# Tuning a nanobody against ribosome-binding factor A

The starting design is a 113-residue nanobody (VHH), modelled against exposed strands and a neighbouring helix of ribosome-binding factor A from the Parcubacteria group.

Target: MRKLGNEPLKINDSPANRRLPKLESLLRSEVGSAMERELELPGGALLTITSVKVLPDLSQTRIGVSILPTEKQDQVFKILISATANLQRIVNRRLKLYRVPRLSFYFDDSLEKADKIDRLLDNLSTK

Starting nanobody: QVQLVESGGGLVQPGRSLRLSCAASGYNIRYAILAWYRQAPGKQRELVASIDPGGSTEYADSVKGRFTISRDNGKNTVYLQMNSLKPEDTAVYYCNVWFLDYWGQGTQVTVSS

Modelled complex:
């Protein structure tokens, strides 16, 4: 049970559970745009948002990302982490909300796993 | 397969300190959001502290200023330093990696005089 005394939700007065998917969709779009404009990725690198979840108390937005190719994962993730404060500032300005949840990025290896499975399936095919 | 092993719990007197550890294997915590939760008898599991890959932390109001979450990426381990312990902190403590629905067995912390 969430403790009493957490700050109230800032988007609207509706119950948080019914409005979180809308806020998550908005943040996914705005963070994605900010990443495209602000991040300078090494050539050939792909950075993809795989999940956006806002905590019910609006303290954090947890954003999963996947990075390919594998050898660039650490470099790209470091770029993302170093840029987090700037991305936060941009999203705050564009959304003009009283309080935008803090952005927290984590790595999700789902694209790497899917790509590996596709390669294994291709290798099983005969020509 | 991801494994999380909590340790460091025990029975202590009020005002004392404990340091909990959670050793992870099968996943590199450098990229993870990590958390400590606790569950007291008859209560729901609650978030105590979290730390993201950038080093940003969050704390439940009831522990803010007394507990510190930290990580050692080289040891693939997350810690919870618990100072000024109170009887209300008595619970089983669990660590968790965000997006994985995996919970270890937890470690019991009991604070009583």
């Amino acid at each position: 049970m969430r403790k009493l005394g957490n700050e109230p939700l800032k988007i609207n007065d509706s119950p948080a559970n019914r409005r979180l998917p809308k806020l998550e969709s908005l943040l996914r779009s705005e963070v994605g745009s900010a990443m495209e404009r602000e991040l300078e990725l090494p050539g050939g690198a792909l950075l993809t948002i795989t999940s956006v979840k806002v905590l019910p108390d609006l303290s954090q937005t947890r954003i999963g990302v996947s990075i390919l190719p594998t050898e660039k994962q650490d470099q790209v993730f470091k770029i993302l982490i170093s840029a987090t404060a700037n991305l936060q500032r941009i999203v705050n300005r564009r959304l003009k909300l009283y309080r935008v949840p803090r952005l927290s990025f984590y790595f999700d290896d789902s694209l790497e796993k899917a790509d590996k499975i596709d390669r294994l399936l291709d290798n099983l095919s005969t020509k | 397969q991801v494994q999380l092993v909590e340790s460091g719990g025990g029975l202590v007197q009020p005002g004392r300190s404990l340091r909990l550890s959670c050793a992870a294997s099968g996943y590199n915590i450098r990229y993870a959001i990590l958390a400590w939760y606790r569950q007291a008898p008859g209560k729901q599991r609650e978030l105590v502290a979290s730390i993201d890959p950038g080093g940003s932390t969050e704390y439940a109001d009831s522990v803010k200023g007394r507990f510190t979450i930290s990580r050692d990426n080289g040891k693939n381990t997350v810690y919870l330093q618990m100072n000024s312990l109170k009887p209300e902190d008595t619970a089983v403590y669990y660590c968790n990696v965000w997006f994985l629905d995996y919970w270890g067995q937890g470690t019991q912390v009991t604070v009583s005089s």

Numbering is sequential along each chain. In the binder's CDR1, Arg30 and Tyr31 meet target Asp74, while Ile33 lies on the strands. In CDR2, Pro53 rests on target Phe77 and Phe105, and Asp52 and Glu58 pair with target Arg102. In CDR3, Trp98 and Phe99 cover target Tyr106.

All structures and outcomes here are computed, with designs scored at the modelled interface, and none is measured. Each mutant changes binder residues in the current lead, initially the starting design, and is compared with that lead.

## 1. What does Phe99→Asn do?

Phe99, in CDR3, packs against target Tyr106.

Prediction: The mutant scores above the starting design and becomes the current lead. Asn99 still touches Tyr106. The pose shifts, with binder Ser50 gaining a hydrogen bond to target Arg62 and binder Tyr27 losing one to the target's Phe107 backbone. A smaller, polar side chain may let the nanobody settle more comfortably.

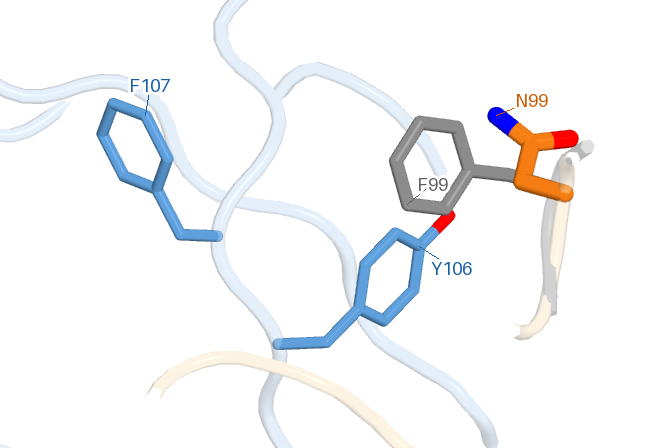
Phe99→Asn near target Tyr106 and Phe107, with the old side chain gray, the new one orange and target residues blue. The close-ups each come from a single predicted structure, whose polar contacts are dashed; the discussion ignores those that don't recur across predictions.

## 2. How does Asp52→Thr/Pro53→Leu fare?

In CDR2, Asp52 hydrogen-bonds to target Ser104, and Pro53 lies against target Phe77 and Phe105.

Prediction: This pair scores far below the current lead, and the model cannot place it reliably. Losing the carboxylate or the loop-stiffening proline could be responsible, but their effects cannot be separated.

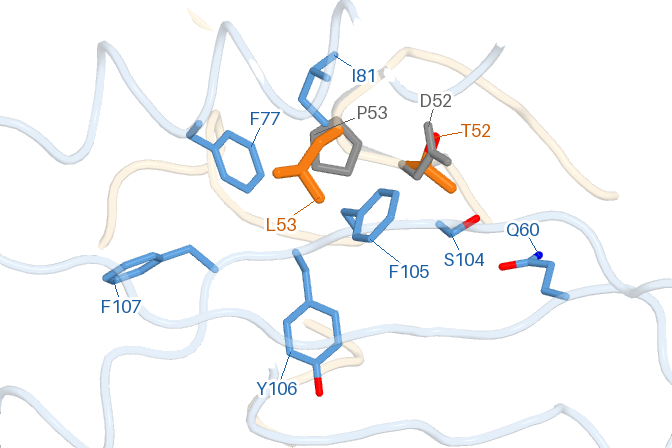
Asp52→Thr/Pro53→Leu laid onto the earlier pose, near target Phe77, Ser104 and Phe105.

## 3. What follows from Tyr31→Pro?

Tyr31, in CDR1, hydrogen-bonds to target Asp74, packs against Phe77 and Phe107, and makes a backbone hydrogen bond with Phe107.

Prediction: The mutant is predicted to bind worse. Pro31 keeps the aromatic neighbours and the backbone bond but loses Asp74, probably because it has no polar tip to offer. Binder Ile33 also leaves target Ser104, and binder Ser50 loses a hydrogen bond to target Gln60.

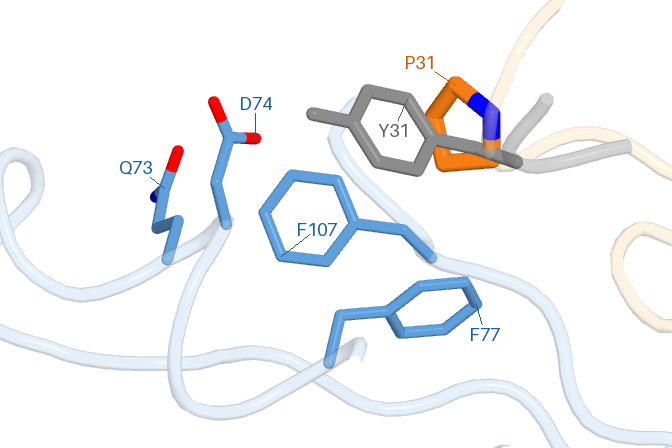
Tyr31→Pro beside target Asp74, Phe77 and Phe107.

## 4. What about Asp52→Phe?

Asp52 sits against target Ser104 and hydrogen-bonds to it.

Prediction: Predicted binding is greatly reduced, and no dependable pose emerges. A bulky ring that cannot replace the hydrogen bond probably fits this polar spot poorly.

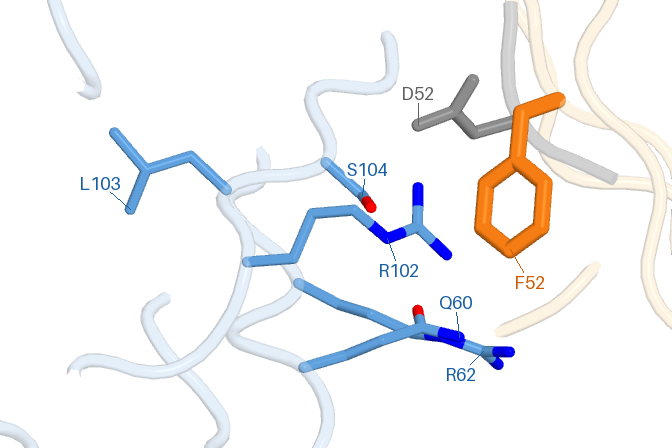
Asp52→Phe near target Arg102 and Ser104.

## 5. How does Ile33→Asp compare?

Ile33, in CDR1, packs against Arg62, Ser104 and Tyr106 on the target's strands.

Prediction: The mutant is far inferior by the score, with its placement uncertain. Despite the nearby arginine, the site seems to need nonpolar bulk, and burying a charge there is likely costly.

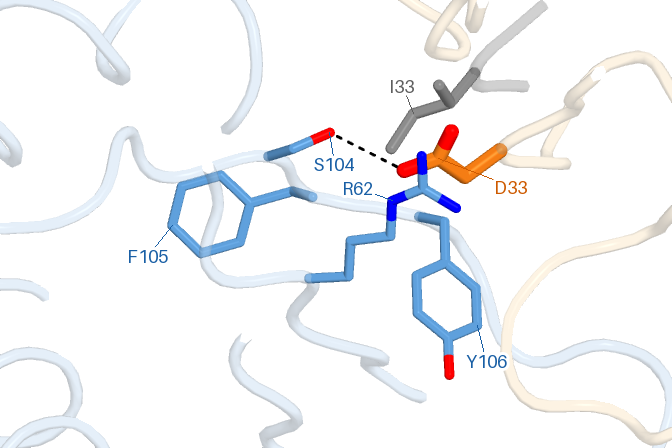
Ile33→Asp by target Arg62, Ser104 and Tyr106.

## 6. What does Asp52→Glu do?

This lengthens the acidic side chain touching target Ser104 by one carbon.

Prediction: It scores far below the current lead. Glu52 keeps the Ser104 hydrogen bond and adds a salt bridge to target Arg102, but binder Pro53 comes off target Phe105. The extra length may disturb the loop's fit, although the contacts hardly explain so large a drop.

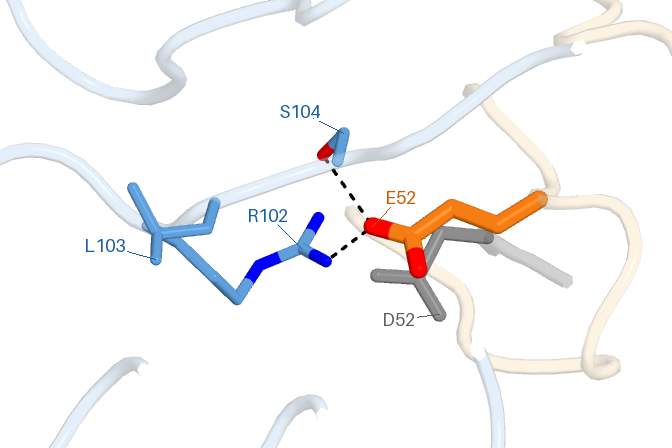
Asp52→Glu with target Arg102, Leu103 and Ser104.

## 7. How does Trp98→Met fare?

Trp98, in CDR3, spans target Lys53, Arg62 and Tyr106.

Prediction: Predicted binding is reduced. Met98 reaches only Arg62, and binder Ser50 loses its hydrogen bonds to target Gln60 and Arg62. The broad indole ring probably covers these long basic and aromatic side chains better than a thin, flexible chain can.

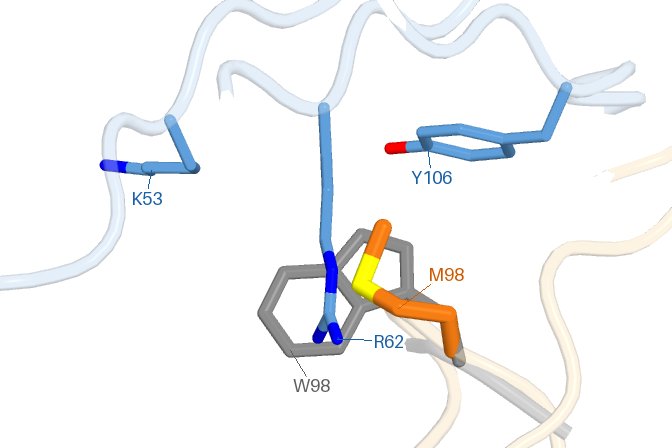
Trp98→Met facing target Lys53, Arg62 and Tyr106.

## 8. What follows from Tyr31→Leu/Ser50→His?

Tyr31 touches target Asp74, Phe77 and Phe107. Ser50, in CDR2, hydrogen-bonds to target Gln60 and Arg62.

Prediction: The mutant is predicted to bind much worse. Leu31 loses Asp74, and His50 holds Arg62 but not Gln60. Binder Ile33 leaves target Ser104, and binder Glu58 loses its salt bridge to target Arg102. A missing polar tip at 31 and crowding at 50 could both contribute.

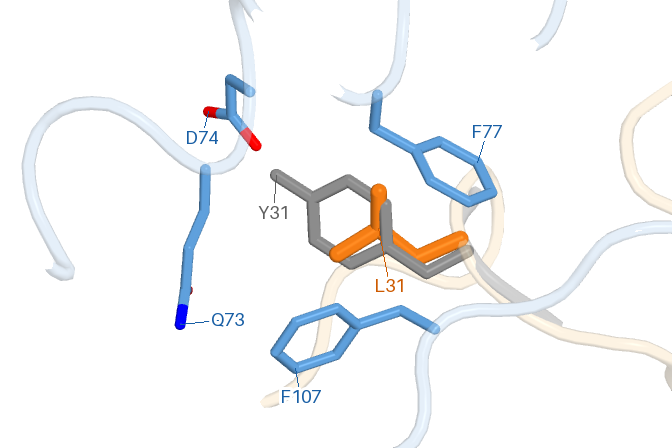
Tyr31→Leu near target Asp74, Phe77 and Phe107.

## 9. What about Tyr31→Lys?

Tyr31 lies against target Phe77 and Phe107 while hydrogen-bonding to Asp74.

Prediction: Predicted binding is improved, and this mutant becomes the current lead, with Asn99 retained. In a shifted pose, Lys31 keeps the packing and the backbone bond to Phe107, and forms a salt bridge with Asp74. Lysine seems to suit both parts of the site, with a nonpolar stem for the rings and a positive tip for the acid.

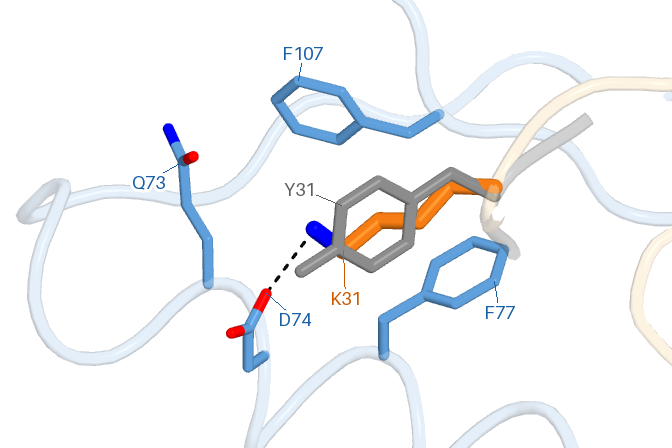
Tyr31→Lys among target Asp74, Phe77 and Phe107.

## 10. How does Asp52→Asn compare?

Asp52 packs and hydrogen-bonds with target Ser104, and asparagine is its uncharged counterpart.

Prediction: The mutant scores below the current lead. The pose moves, and Asn52 keeps the hydrogen bond without the packing. Together with the glutamate result, this suggests that both short length and negative charge matter.

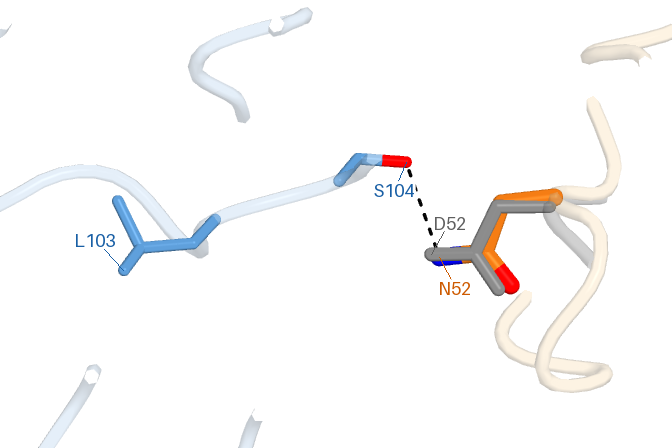
Asp52→Asn next to target Leu103 and Ser104.

## 11. What does Pro53→Val do?

Pro53 rests on target Phe77, in the helix, and Phe105, in a strand.

Prediction: Predicted binding is essentially unchanged, so the current lead stays. Val53 keeps Phe77 and trades Phe105 for target Ile81, while binder Asp52 gains a salt bridge to target Arg102. The gains and losses apparently balance.

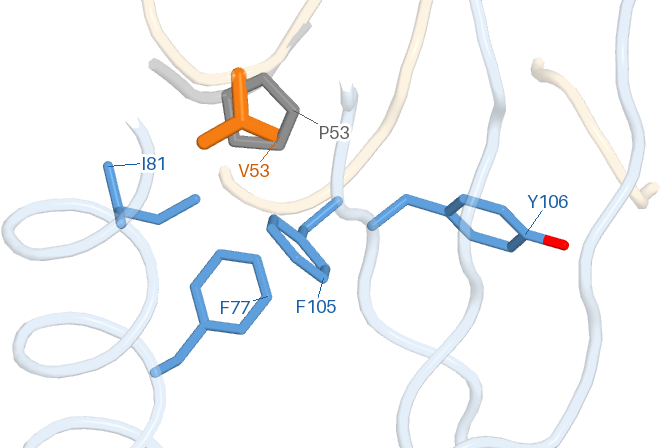
Pro53→Val near target Phe77, Ile81 and Phe105.

## 12. How does Ile33→Val/Glu58→Tyr fare?

Ile33 contacts target Arg62, Ser104 and Tyr106. Glu58, in CDR2, forms a salt bridge with target Arg102.

Prediction: The pair is far inferior by the score. Val33 loses Ser104, and Tyr58 leaves Arg102 for target Leu55 and Asp57. As the pose shifts, binder Pro53 trades target Phe105 for Tyr106, and binder Trp98 loses target Lys53. Either mutation could have unsettled the central packing.

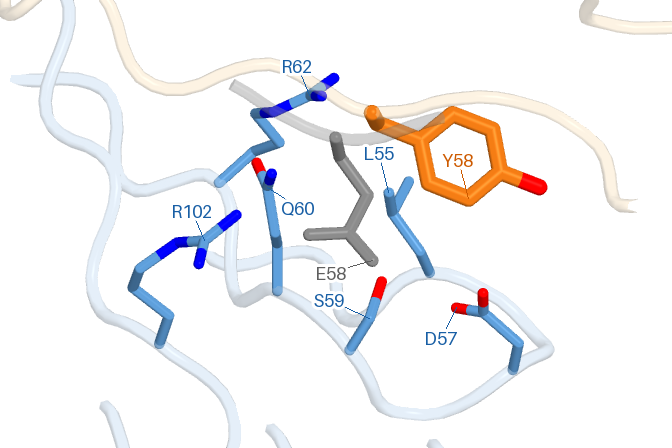
Glu58→Tyr near target Leu55, Asp57 and Arg102.

## 13. What about Thr57→Lys?

The binder's Thr57, in CDR2, only grazes target Arg102.

Prediction: The mutant scores about level with the current lead and is not carried forward. The pose shifts, but Lys57 is just as peripheral, which probably explains why the added charge matters little.

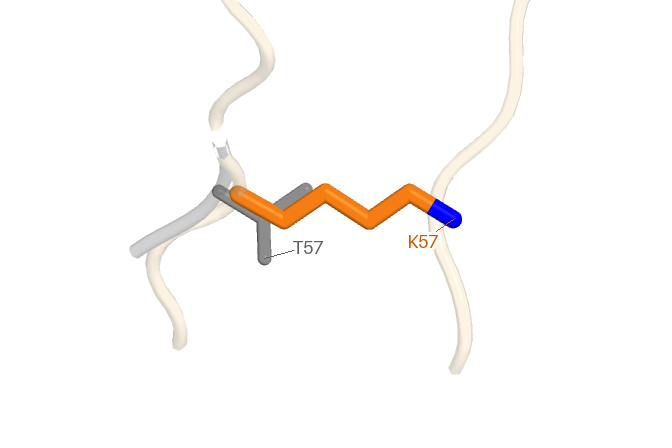
Thr57→Lys, with no target residue close enough to be drawn.

## 14. What follows from Asp52→Glu/Asp101→Arg?

Asp52 hydrogen-bonds to target Ser104, while Asp101, in CDR3, has no lasting contact with the target.

Prediction: Predicted binding is sharply reduced. In a shifted pose, Glu52 again touches Ser104 and target Arg102, and Arg101 finds no stable partner. Glu52 is the likelier cause, since it produced a similar drop alone in mutant 6.

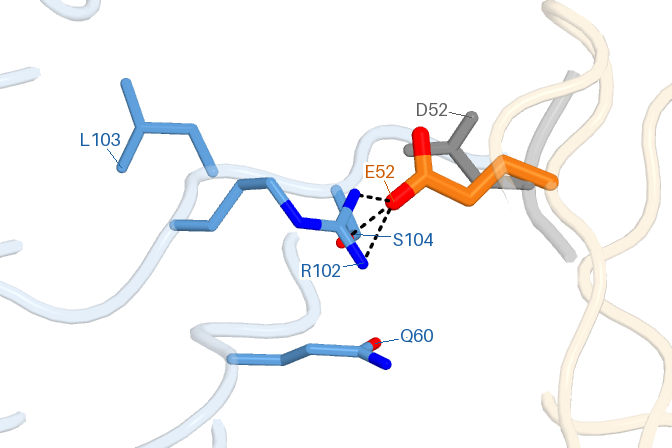
Asp52→Glu beside target Gln60, Arg102 and Ser104.

## 15. How does Arg30→Asn/Glu58→Tyr compare?

Both old residues form salt bridges, Arg30 with target Asp74 and Glu58 with target Arg102.

Prediction: The mutant is superior by the score and becomes the current lead, keeping Lys31 and Asn99. The pose shifts and both bridges go. Asn30 makes no persistent contact, while Tyr58 hydrogen-bonds to Asp57 and packs against Ser59 in a target loop.

Lys31 may make Arg30 redundant, and the loop contacts may outweigh the lost Arg102 bridge, but neither mutation is tested alone. Tyr58 is evidently tolerated here, which casts suspicion on Val33 in mutant 12.

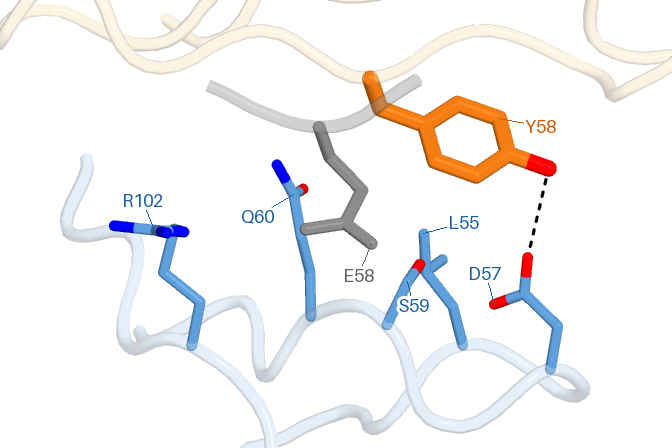
Glu58→Tyr near target Asp57, Ser59 and Arg102.

## 16. What does Pro53→Trp do?

Pro53 nestles against target Phe77 and Phe105.

Prediction: The mutant is predicted to bind far worse. Trp53 instead touches target Ile81 and hydrogen-bonds to the Phe105 backbone. The pose shifts, costing binder Asp52 its packing on target Ser104, and binder Tyr58 its Asp57 hydrogen bond and Ser59 contact on the target. The large ring probably pries CDR2 out of position.

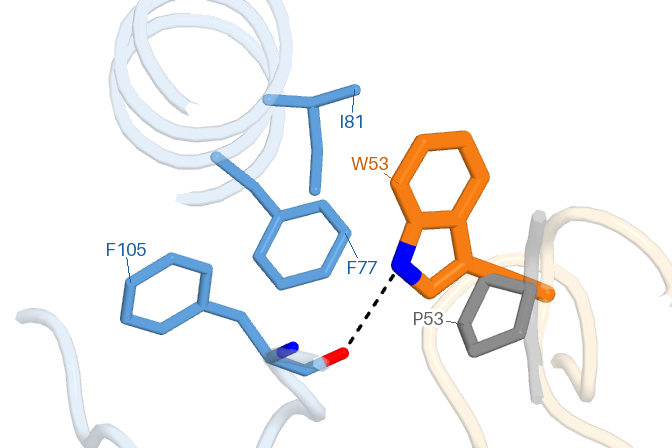
Pro53→Trp near target Phe77, Ile81 and Phe105, with the old binder laid onto the new pose.

## 17. How does Pro53→Val fare alongside Asn30 and Tyr58?

Pro53 still contacts target Phe77 and Phe105, as it did before mutant 11.

Prediction: This time the mutation scores below the current lead. Val53 again trades Phe105 for target Ile81, but binder Asp52 gains no salt bridge, and binder Tyr58 loses target Asp57 and Ser59. Proline may help hold the loop in the shape that Tyr58 needs.

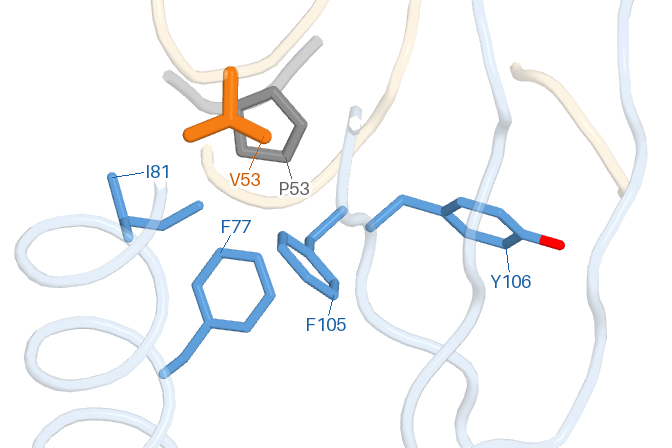
Pro53→Val with target Phe77, Ile81 and Phe105.

## 18. What about Gly54→Leu?

Gly54, in CDR2, makes only glancing contact with target Ile81.

Prediction: The score is about the same, and the current lead stays. Leu54 packs against target Ile81 and Thr84, and binder Thr57 gains a backbone hydrogen bond to target Gln60. Binder Tyr58 loses its loop contacts, which probably offsets these gains.

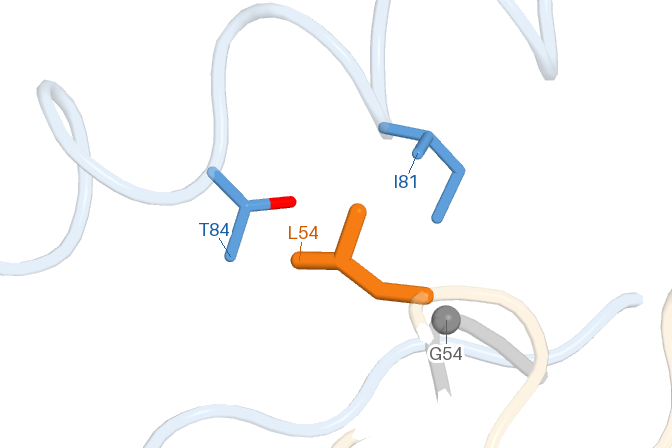
Gly54→Leu against target Ile81 and Thr84.

## 19. What follows from Lys31→Tyr/Ser56→Asn?

Lys31 forms a salt bridge with target Asp74 and packs against Phe77 and Phe107. Ser56, in CDR2, just brushes target Arg102.

Prediction: Predicted binding is reduced. Tyr31 replaces the salt bridge with a hydrogen bond, and Asn56 only skims target Leu103. The pose shifts, and binder Asn99 loses a hydrogen bond to target Tyr106. Mutant 9 points to the loss of lysine as the likely cause, though Asn56 may contribute.

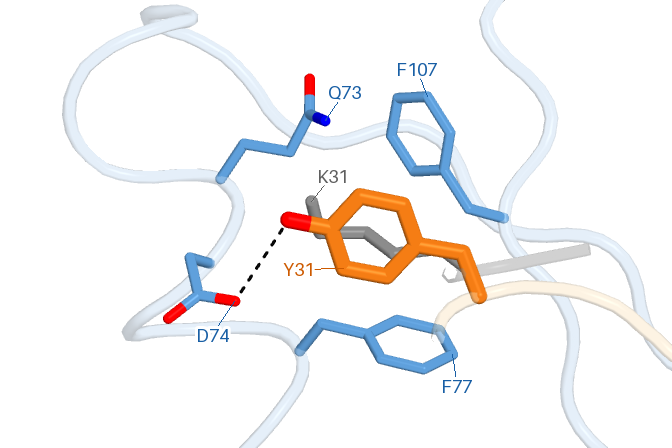
Lys31→Tyr beside target Asp74, Phe77 and Phe107.

## The resulting design

Mutant 15 is the best overall, carrying Arg30→Asn/Tyr31→Lys/Glu58→Tyr/Phe99→Asn. It scores far above the starting design, and its interface is predicted with confidence.

Final nanobody: QVQLVESGGGLVQPGRSLRLSCAASGYNINKAILAWYRQAPGKQRELVASIDPGGSTYYADSVKGRFTISRDNGKNTVYLQMNSLKPEDTAVYYCNVWNLDYWGQGTQVTVSS

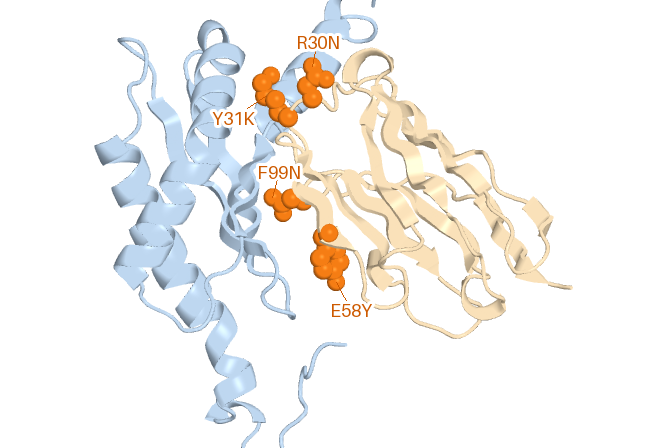
The whole final complex, with the target pale blue, the binder pale orange and side chains that differ from the start as orange spheres.

## What this target wants from a binder

The predictions favor nonpolar cover over the target's strands, with Ile at binder position 33 against Arg62, Ser104 and Tyr106, and the broad ring of Trp at 98 across Lys53, Arg62 and Tyr106. At 31 they favor Lys, which reaches target Asp74 while packing on Phe77 and Phe107.

In CDR2, they favor a short acid, Asp52, on target Ser104, and a compact Pro53 on target Phe77 and Phe105. Small polar residues complete the fit, with binder Ser50 bonding to target Arg62 and binder Asn99 to target Tyr106. Binder Tyr58 reaches the target's Asp57 and Ser59, though its benefit appears only together with Asn30.

The predictions argue against replacing Asp52, placing an acid at 33, slimming down 98, adding bulk at 53 or using a purely nonpolar residue at 31. A new salt bridge or extra peripheral packing does not by itself promise better predicted binding, especially when it displaces existing contacts.